Side-chain recognition of a But2 family protein by a nanobody

A site assembled from helix, strand and loop confronts a binder with mixed chemistry. Nonpolar side chains must be covered closely, while any polar group stripped of water needs a new hydrogen-bond partner. Here the site belonged to a But2 family protein from Schizosaccharomyces, and the binder was a nanobody.

Target sequence: MKFSLSAVFLTLLGATSTLAAPASTSSLDKQFGIVSSHSGNIHVHLRTFEVGQSGHVYLSTYDNSDGNPYFNLKNGELFHENKAASIDKDGALVFESSGSPVSGFEAKKENSQFYELSLNNDYPVACPVPNTNDVYQIYYGKGNGNADCVGIYPLAAFP

Starting nanobody: QLQLVESGGGLVQPGGSLRLSCEASGFTFIILLEAWYRQAPGKQRELVAFIVSKNFKVYADSVKGRFTISRDNAKNTVYLQMNSLRPEDTAIYYCAKLVISEDNTERYYWGKGTPVTVSS

Predicted complex (target, then binder):
């Protein structure tokens, strides 16, 4: 079952679609922030992707958004602060200098405000991090084995 | 219920500045997104800016570099700093918030608007 964008959220942002067919691209010419979408899940919906000290990616709340939230997409590779995304051995999304970059990120325009991001036509899950105050981490694949991992759609928006 | 009240609008000359405020009252548990919209006479309401987090803000192309959206959590207030104002910025400015209500339902709320007139 595909997670849907909130109808309320789309209306607020003026998300009207013309008859243009959606096209995906492996490059965007501006940096962008990423929010997770899973309407009805208060832990993850509309939280921002934030890269932590280790290069791993977490969903931030408003009160703990201190880092650089911006990314670039070029030739199927996703970048944060000039480090390319890789998927570590546990399936976690990570930005680090020594990683093996993955290719296959694509952006598809969803509305006037957002592009939907995918990696090889797949979408990540967000998994709760133990012993934290409602922090979720981004994985591709099955996640970290927690039953409370939830799928999300990453939405990119230009500042 | 959440109630939004805008203030700070008025008459200003081109090149001037105004700071709009949107103060919220009532109970909410989670604010998902806050925005400023505007509607000029005879035109559709258009997005001016929205803020998702302290560091993730989006602006309409027509206002980039001139307007700044921000939030003060302690005052439960969102601001729109408008600099280098032009006559085409003349509109009624509305604040809006998308929230999760006490019943876990997503809802958005609109203020009544504050008028801004930019003319000599």
């Amino acid at each position: 079952m595909k997670f849907s964008l909130s109808a309320v959220f789309l209306t607020l942002l003026g998300a009207t679609s013309t008859l243009a067919a959606p096209a995906s691209t492996s490059s965007l010419d501006k940096q962008f922030g990423i929010v997770s979408s899973h309407s009805g899940n208060i832990h993850v919906h509309l939280r921002t992707f934030e890269v932590g000290q280790s290069g791993h990616v977490y969903l931030s709340t408003y009160d703990n958004s201190d880092g650089n939230p911006y990314f670039n997409l070029k030739n199927g590779e996703l970048f944060h602060e000039n480090k390319a995304a890789s998927i570590d051995k546990d399936g976690a999304l990570v930005f680090e200098s020594s990683g093996s970059p993955v290719s296959g990120f694509e952006a598809k325009k969803e509305n006037s405000q957002f592009y939907e991001l995918s990696l090889n036509n797949d979408y990540p899950v967000a998994c709760p991090v133990p012993n934290t105050n409602d922090v979720y981490q981004i994985y591709y694949g099955k996640g970290n084995g927690n039953a409370d991992c939830v799928g999300i759609y990453p939405l990119a928006a230009f500042p | 219920q959440l109630q939004l009240v805008e203030s700070g609008g008025g008459l200003v000359q081109p090149g001037g500045s105004l700071r709009l405020s949107c103060e919220a009252s009532g109970f909410t548990f989670i604010i998902l997104l806050e925005a400023w919209y505007r509607q000029a006479p005879g035109k559709q309401r258009e997005l001016v800016a929205f803020i998702v987090s302290k560091n993730f803000k989006v602006y309409a192309d027509s206002v980039k570099g001139r307007f700044t959206i921000s939030r003060d959590n302690a005052k439960n207030t969102v601001y729109l700093q408008m600099n280098s104002l032009r006559p085409e910025d003349t509109a009624i400015y509305y604040c809006a918030k998308l929230v999760i209500s006490e019943d876990n339902t997503e809802r958005y709320y609109w203020g009544k608007g504050t008028p801004v007139t930019v003319s000599s």

All structures and outcomes were computed rather than measured, and real binding may differ. Residues are numbered sequentially along each chain, not by an antibody scheme. Each design was made from, and compared with, the best so far, called the incumbent. The starting nanobody had no reliably predicted pose.

1. Asn55Tyr, in CDR2, was predicted to weaken binding. Neither version of the nanobody could be placed on the target with confidence, so no contact explained the cost of replacing a small amide with an aromatic ring. The edit was dropped.

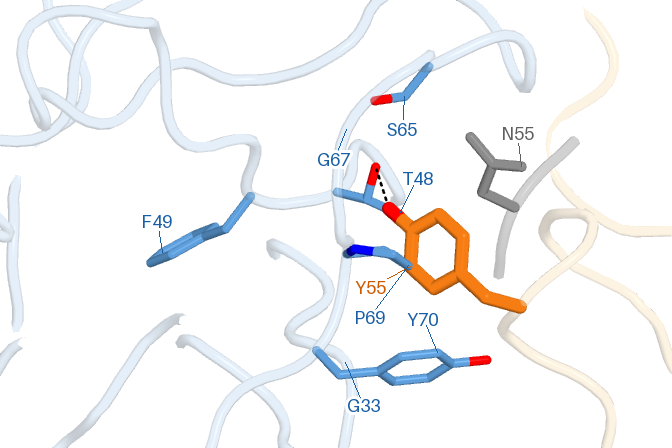
Asn55Tyr near target Thr48, Ser65, Pro69 and Tyr70, with the old side chain gray, the new one orange and target residues blue. Each close-up shows one of several predicted models, with close polar atoms joined by dashes; the text follows the consensus of the predictions, so the two can differ.

2. Val52Ile + Ser53Gly + Lys57Thr, all in CDR2, looked like an improvement in the model and became the incumbent. A defined pose emerged, with Ile52 against target Val35. Gly53 only grazed target Asn64, and Thr57 brushed target Phe158 and Pro159. The larger isoleucine may have reached the nonpolar strand better, although the edits were not separated.

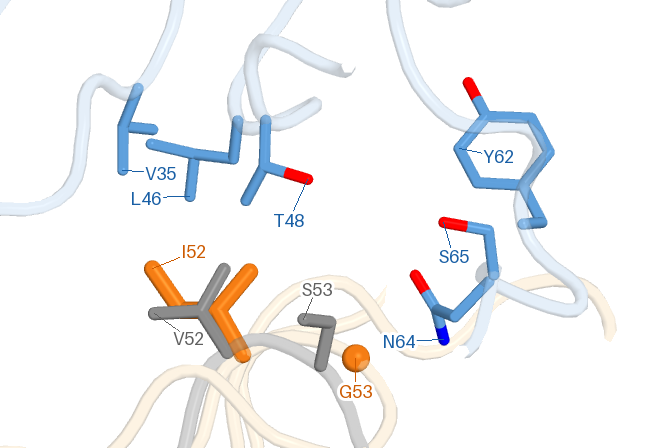
Val52Ile and Ser53Gly with target Val35, Leu46, Thr48 and Asn64.

3. When Leu33His + Leu98Tyr was modeled, the complex was greatly destabilized. In the incumbent, Leu33 of CDR1 lay against target Leu46, and Leu98 of CDR3 against target Phe9. The variant had no dependable pose. A polar imidazole or a bulky phenol probably fitted these greasy contacts poorly.

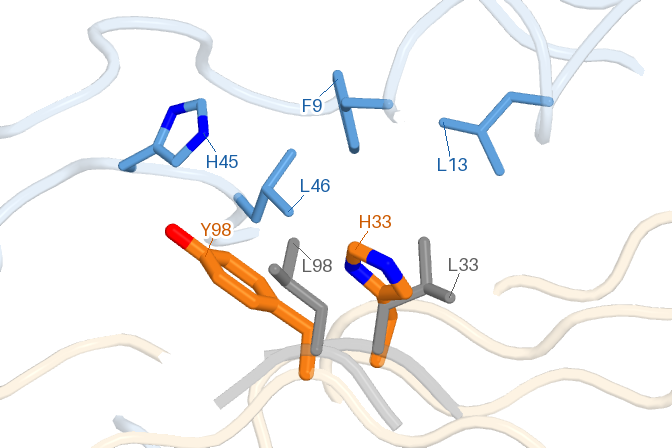
Leu33His + Leu98Tyr laid onto the incumbent's pose, with target Phe9, Leu13, His45 and Leu46.

4. The Leu32Phe + Phe50Val + Glu106Tyr variant was a weaker predicted binder than the incumbent, and its placement became uncertain. Leu32 had covered target Leu46 and Tyr62, and Phe50 had met target Phe114. Glu106, in CDR3, had hydrogen-bonded to target Ser39, His45 and the Gly40 backbone. Altered packing or loss of the carboxylate could have been responsible.

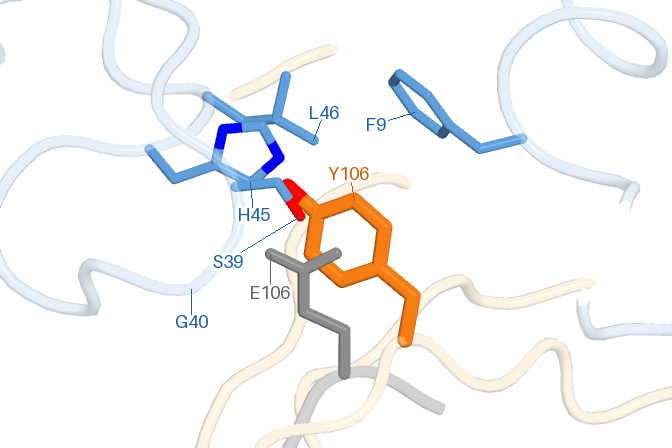
Glu106Tyr laid onto the incumbent's pose, beside target Ser39, Gly40 and His45.

5. With Ile52Gln + Asn55Tyr + Phe56Thr, engagement was expected to be severely impaired. No credible pose remained. Ile52 and Phe56 had shared target Val35, the ring also covering target Gly33, Thr48 and Ala157, whereas Asn55 had only skimmed a nearby loop. Making both nonpolar side chains polar plausibly undermined this patch.

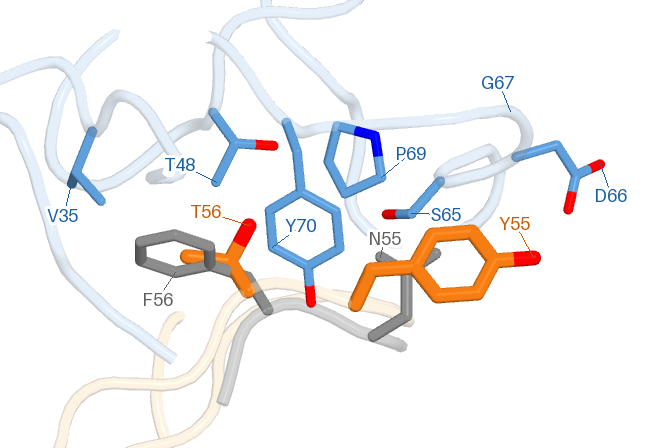
Phe56Thr and Asn55Tyr with target Val35, Thr48, Ser65, Pro69 and Tyr70.

6. Phe56Tyr was predicted to strengthen binding greatly and was carried forward. The CDR2 ring kept target Gly33, Thr48 and Ala157, left Val35, and reached Pro69, Tyr70 and Pro159. It also formed hydrogen bonds to the target backbone at Gly33 and Ala157, suggesting that the added hydroxyl satisfied main-chain groups that phenylalanine could only cover. Elsewhere, binder Val58 met target Gln113, and binder Leu98 met target Leu12.

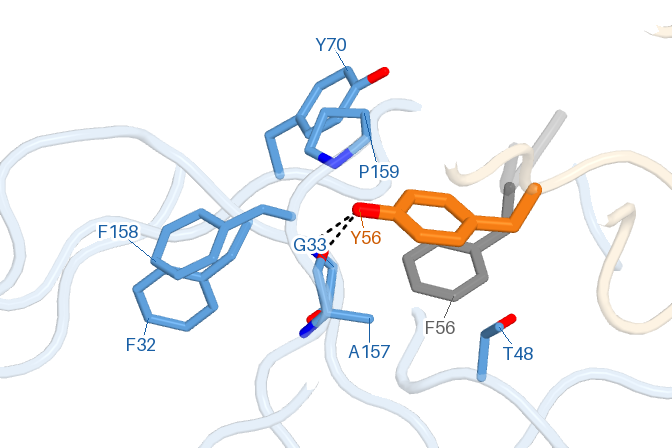
Phe56Tyr among target Gly33, Thr48, Tyr70, Ala157 and Pro159.

7. Phe50Arg + Ala96Leu + Glu106Gln looked like a large step backward in the model, which no longer settled on a pose. Phe50 had rested on target Leu13 and Phe114, an unpromising place for a charge. Ala96 had just reached target Leu12, and Glu106 had bonded to target Ser39 and the Gly40 backbone. Buried charge, crowding and a weaker hydrogen-bond acceptor were all possible causes.

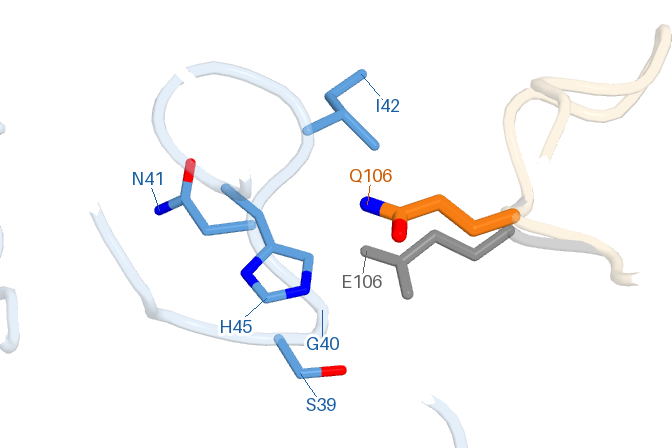
Glu106Gln laid onto the incumbent's pose, near target Ser39, Gly40 and His45.

8. When Gly53Ser + Val99Thr was modeled, the complex was stabilized, and both edits were kept. Gly53 had lightly touched target Leu46, whereas the restored serine hydrogen-bonded to target Ser60. Position 99, in CDR3, made no persistent target contact in either form. Binder Leu33, Leu47 and Ile100 gained packing against target Phe9, Leu13 and Gly40, respectively. The new hydrogen bond offered one explanation, but an indirect effect of Thr99 remained possible.

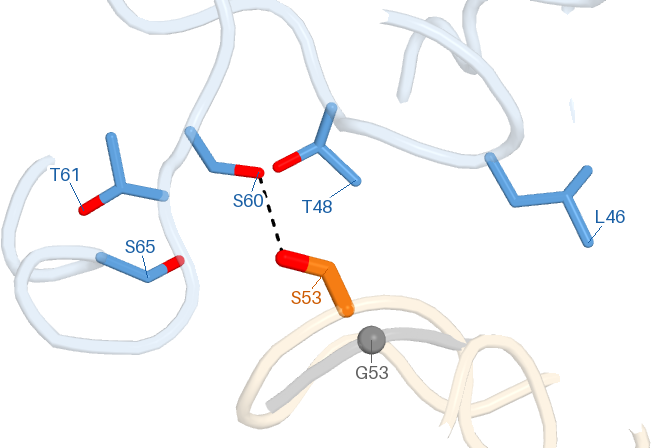
Gly53Ser with target Leu46, Thr48 and Ser60.

9. The Leu32Trp + Phe50Tyr + Asn104Pro variant was a far weaker predicted binder than the incumbent and could not be placed reliably. Leu32 had contacted target Leu46, and Phe50 target Leu13 and Phe114. Asn104 had lain against target Gly40 and bonded to the Ile42 backbone. Larger side chains may have crowded the nonpolar contacts, while proline, which cannot donate a hydrogen bond, may have distorted CDR3.

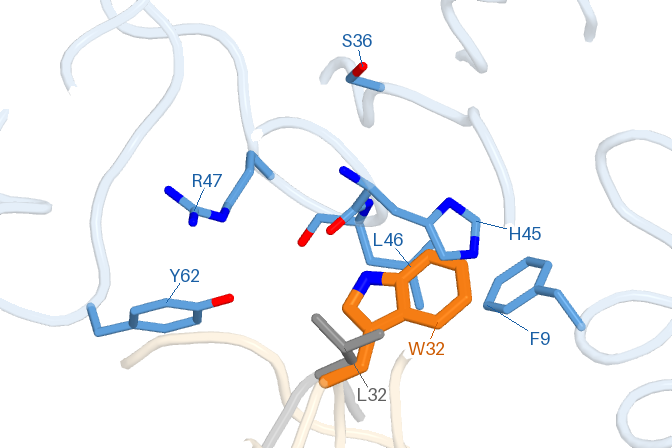
Leu32Trp laid onto the incumbent's pose, with target Phe9, His45, Leu46 and Tyr62.

10. With Ile52Val + Thr57Lys + Tyr108Thr, engagement was expected to be impaired. Position 52 traded target Val35 for Leu46, and position 57 still only grazed target Pro159. In CDR3, Thr108 scarcely reached target Val8 and Leu12, which tyrosine had covered. Binder Leu47 lost target Leu13, although binder Leu33 gained target Leu12 and binder Ser53 bonded to target Thr48. Shorter side chains at 52 and 108 perhaps left nonpolar surface exposed.

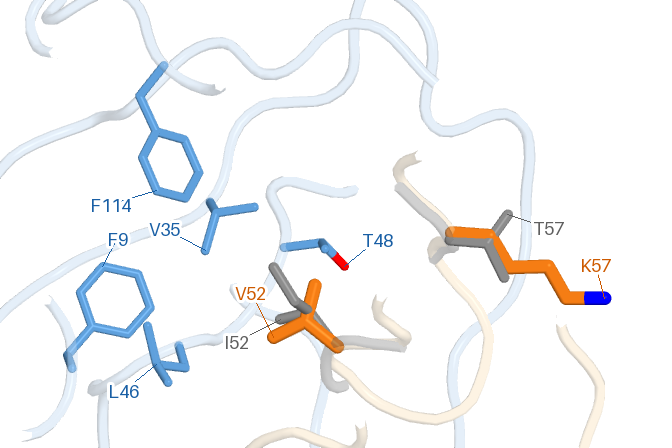
Ile52Val and Thr57Lys with target Val35, Leu46, Thr48 and Phe114.

11. Ser101Tyr + Tyr108Met was predicted to leave binding about unchanged, and the incumbent stood. Either residue at 101 merely brushed target Ile42. Met108 retained target Leu12 but not Val8, so a long nonpolar chain may have replaced much of the ring's packing. Binder Phe29 gained target Ile42, while binder Leu47 lost target Leu13.

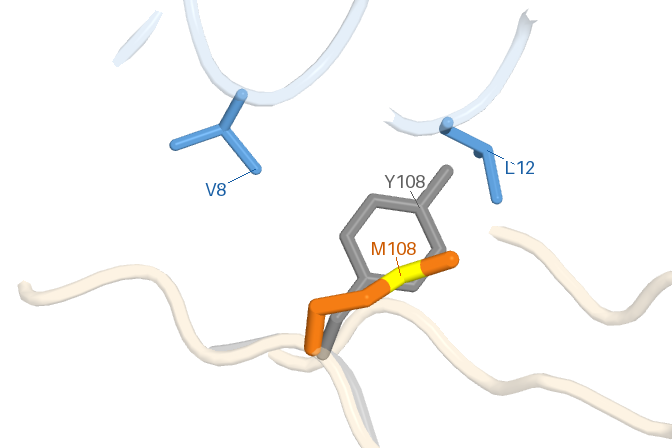
Tyr108Met beside target Val8 and Leu12.

12. Leu32Val + Tyr56Phe looked like a large step backward in the model. Val32 still contacted target Leu46, and binder Ile100 gained target His45. Phe56 stayed in its site and regained target Val35, but lost the backbone hydrogen bonds and the packing on target Pro69 and Pro159. These losses pointed to the missing hydroxyl without clearing the valine.

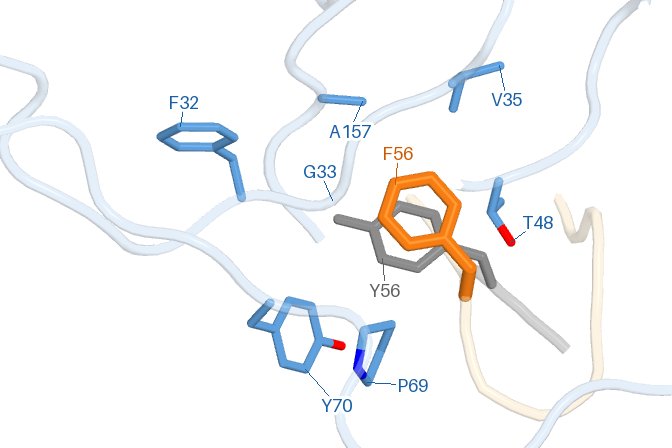
Tyr56Phe with target Gly33, Val35, Pro69, Tyr70 and Ala157.

13. When Glu106Ser was modeled, the complex was greatly destabilized and its pose became undefined. Glutamate had lain against target Ser39, hydrogen-bonding to it and to the Gly40 backbone. Serine presumably lacked the reach or the charge to serve this loop. A change at this position was thus enough by itself to upset the predicted interface.

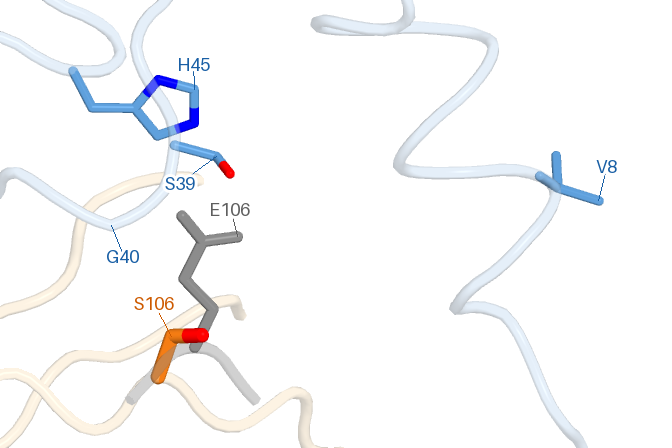
Glu106Ser near target Val8, Ser39, Gly40 and His45.

14. The Tyr56Phe variant was a far weaker predicted binder than the incumbent. The ring still covered target Gly33, Thr48, Tyr70 and Ala157, but its backbone hydrogen bonds vanished, and binder Lys54 left target Ser65. New contacts from binder Asn55, Leu98 and Glu106 to target Gly67, Phe9 and Ser6, respectively, did not compensate. Removing the hydroxyl therefore sufficed, with no change at binder position 32.

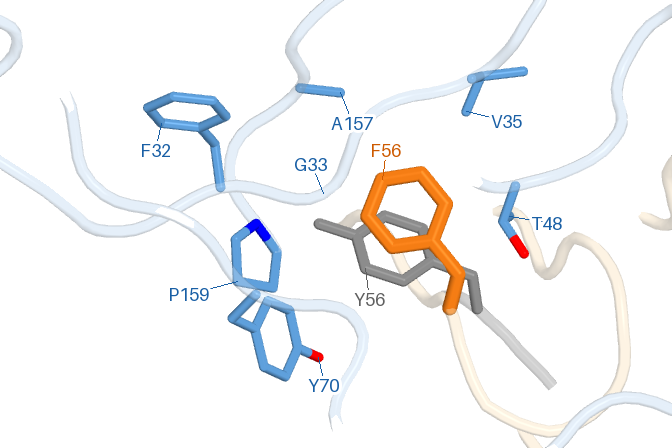
Tyr56Phe with target Gly33, Thr48, Tyr70, Ala157 and Pro159.

15. With Leu33Ile + Tyr56Val + Leu98Asp, engagement was expected to be severely impaired, and the pose shifted. Ile33 kept target Leu46 but lost Phe9. Val56 retained only packing on target Gly33 and Thr48. Position 98, previously skimming target Val8 and Leu46, now met Leu5 and bonded to Ser6. The binder's framework slid along the helix, Tyr37 exchanging target Leu12 for Leu5 and Leu47 losing target Leu13. Loss of Tyr56 probably contributed, though its share could not be separated.

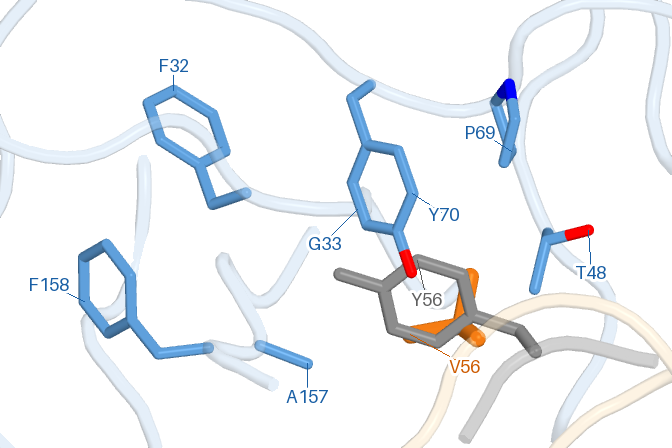
Tyr56Val with target Gly33, Thr48, Pro69, Tyr70 and Ala157.

Design 8 was the best overall. It differed from the start by Val52Ile + Phe56Tyr + Lys57Thr + Val99Thr and was predicted to bind far better, with moderate confidence in its interface.

Final nanobody: QLQLVESGGGLVQPGGSLRLSCEASGFTFIILLEAWYRQAPGKQRELVAFIISKNYTVYADSVKGRFTISRDNAKNTVYLQMNSLRPEDTAIYYCAKLTISEDNTERYYWGKGTPVTVSS

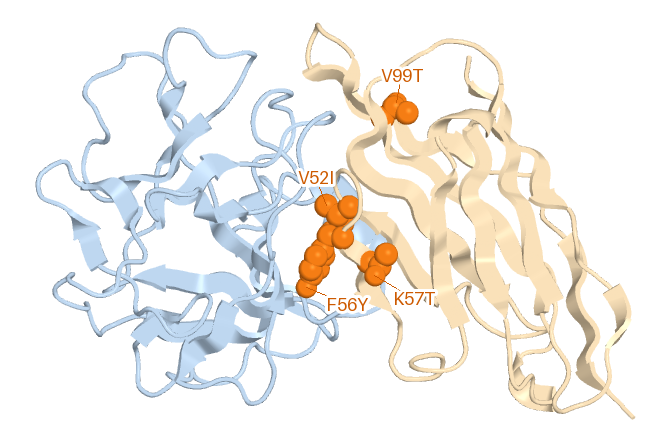
The final complex, with the target pale blue, the binder pale orange and side chains differing from the start as orange spheres.

The predictions most clearly favored two binder side chains, each tested by a single edit. Position 56 called for tyrosine, combining ring packing with hydrogen bonds to the target backbone at Gly33 and Ala157. Position 106 called for glutamate, reaching target Ser39 and Gly40.

Combined edits suggested the rest: leucines at binder positions 32 and 33 against target Leu46, Phe50 against target Leu13 and Phe114, Ile52 against target Val35, and Ser53 beside target Ser60. Binder position 108 appeared to accept tyrosine or methionine over the target helix, which framework Tyr37, Leu47 and Trp110 also covered. The predictions disfavored removing the hydroxyl at 56 or the carboxylate at 106 and, less certainly, bringing charge, polarity or extra bulk into the nonpolar contacts.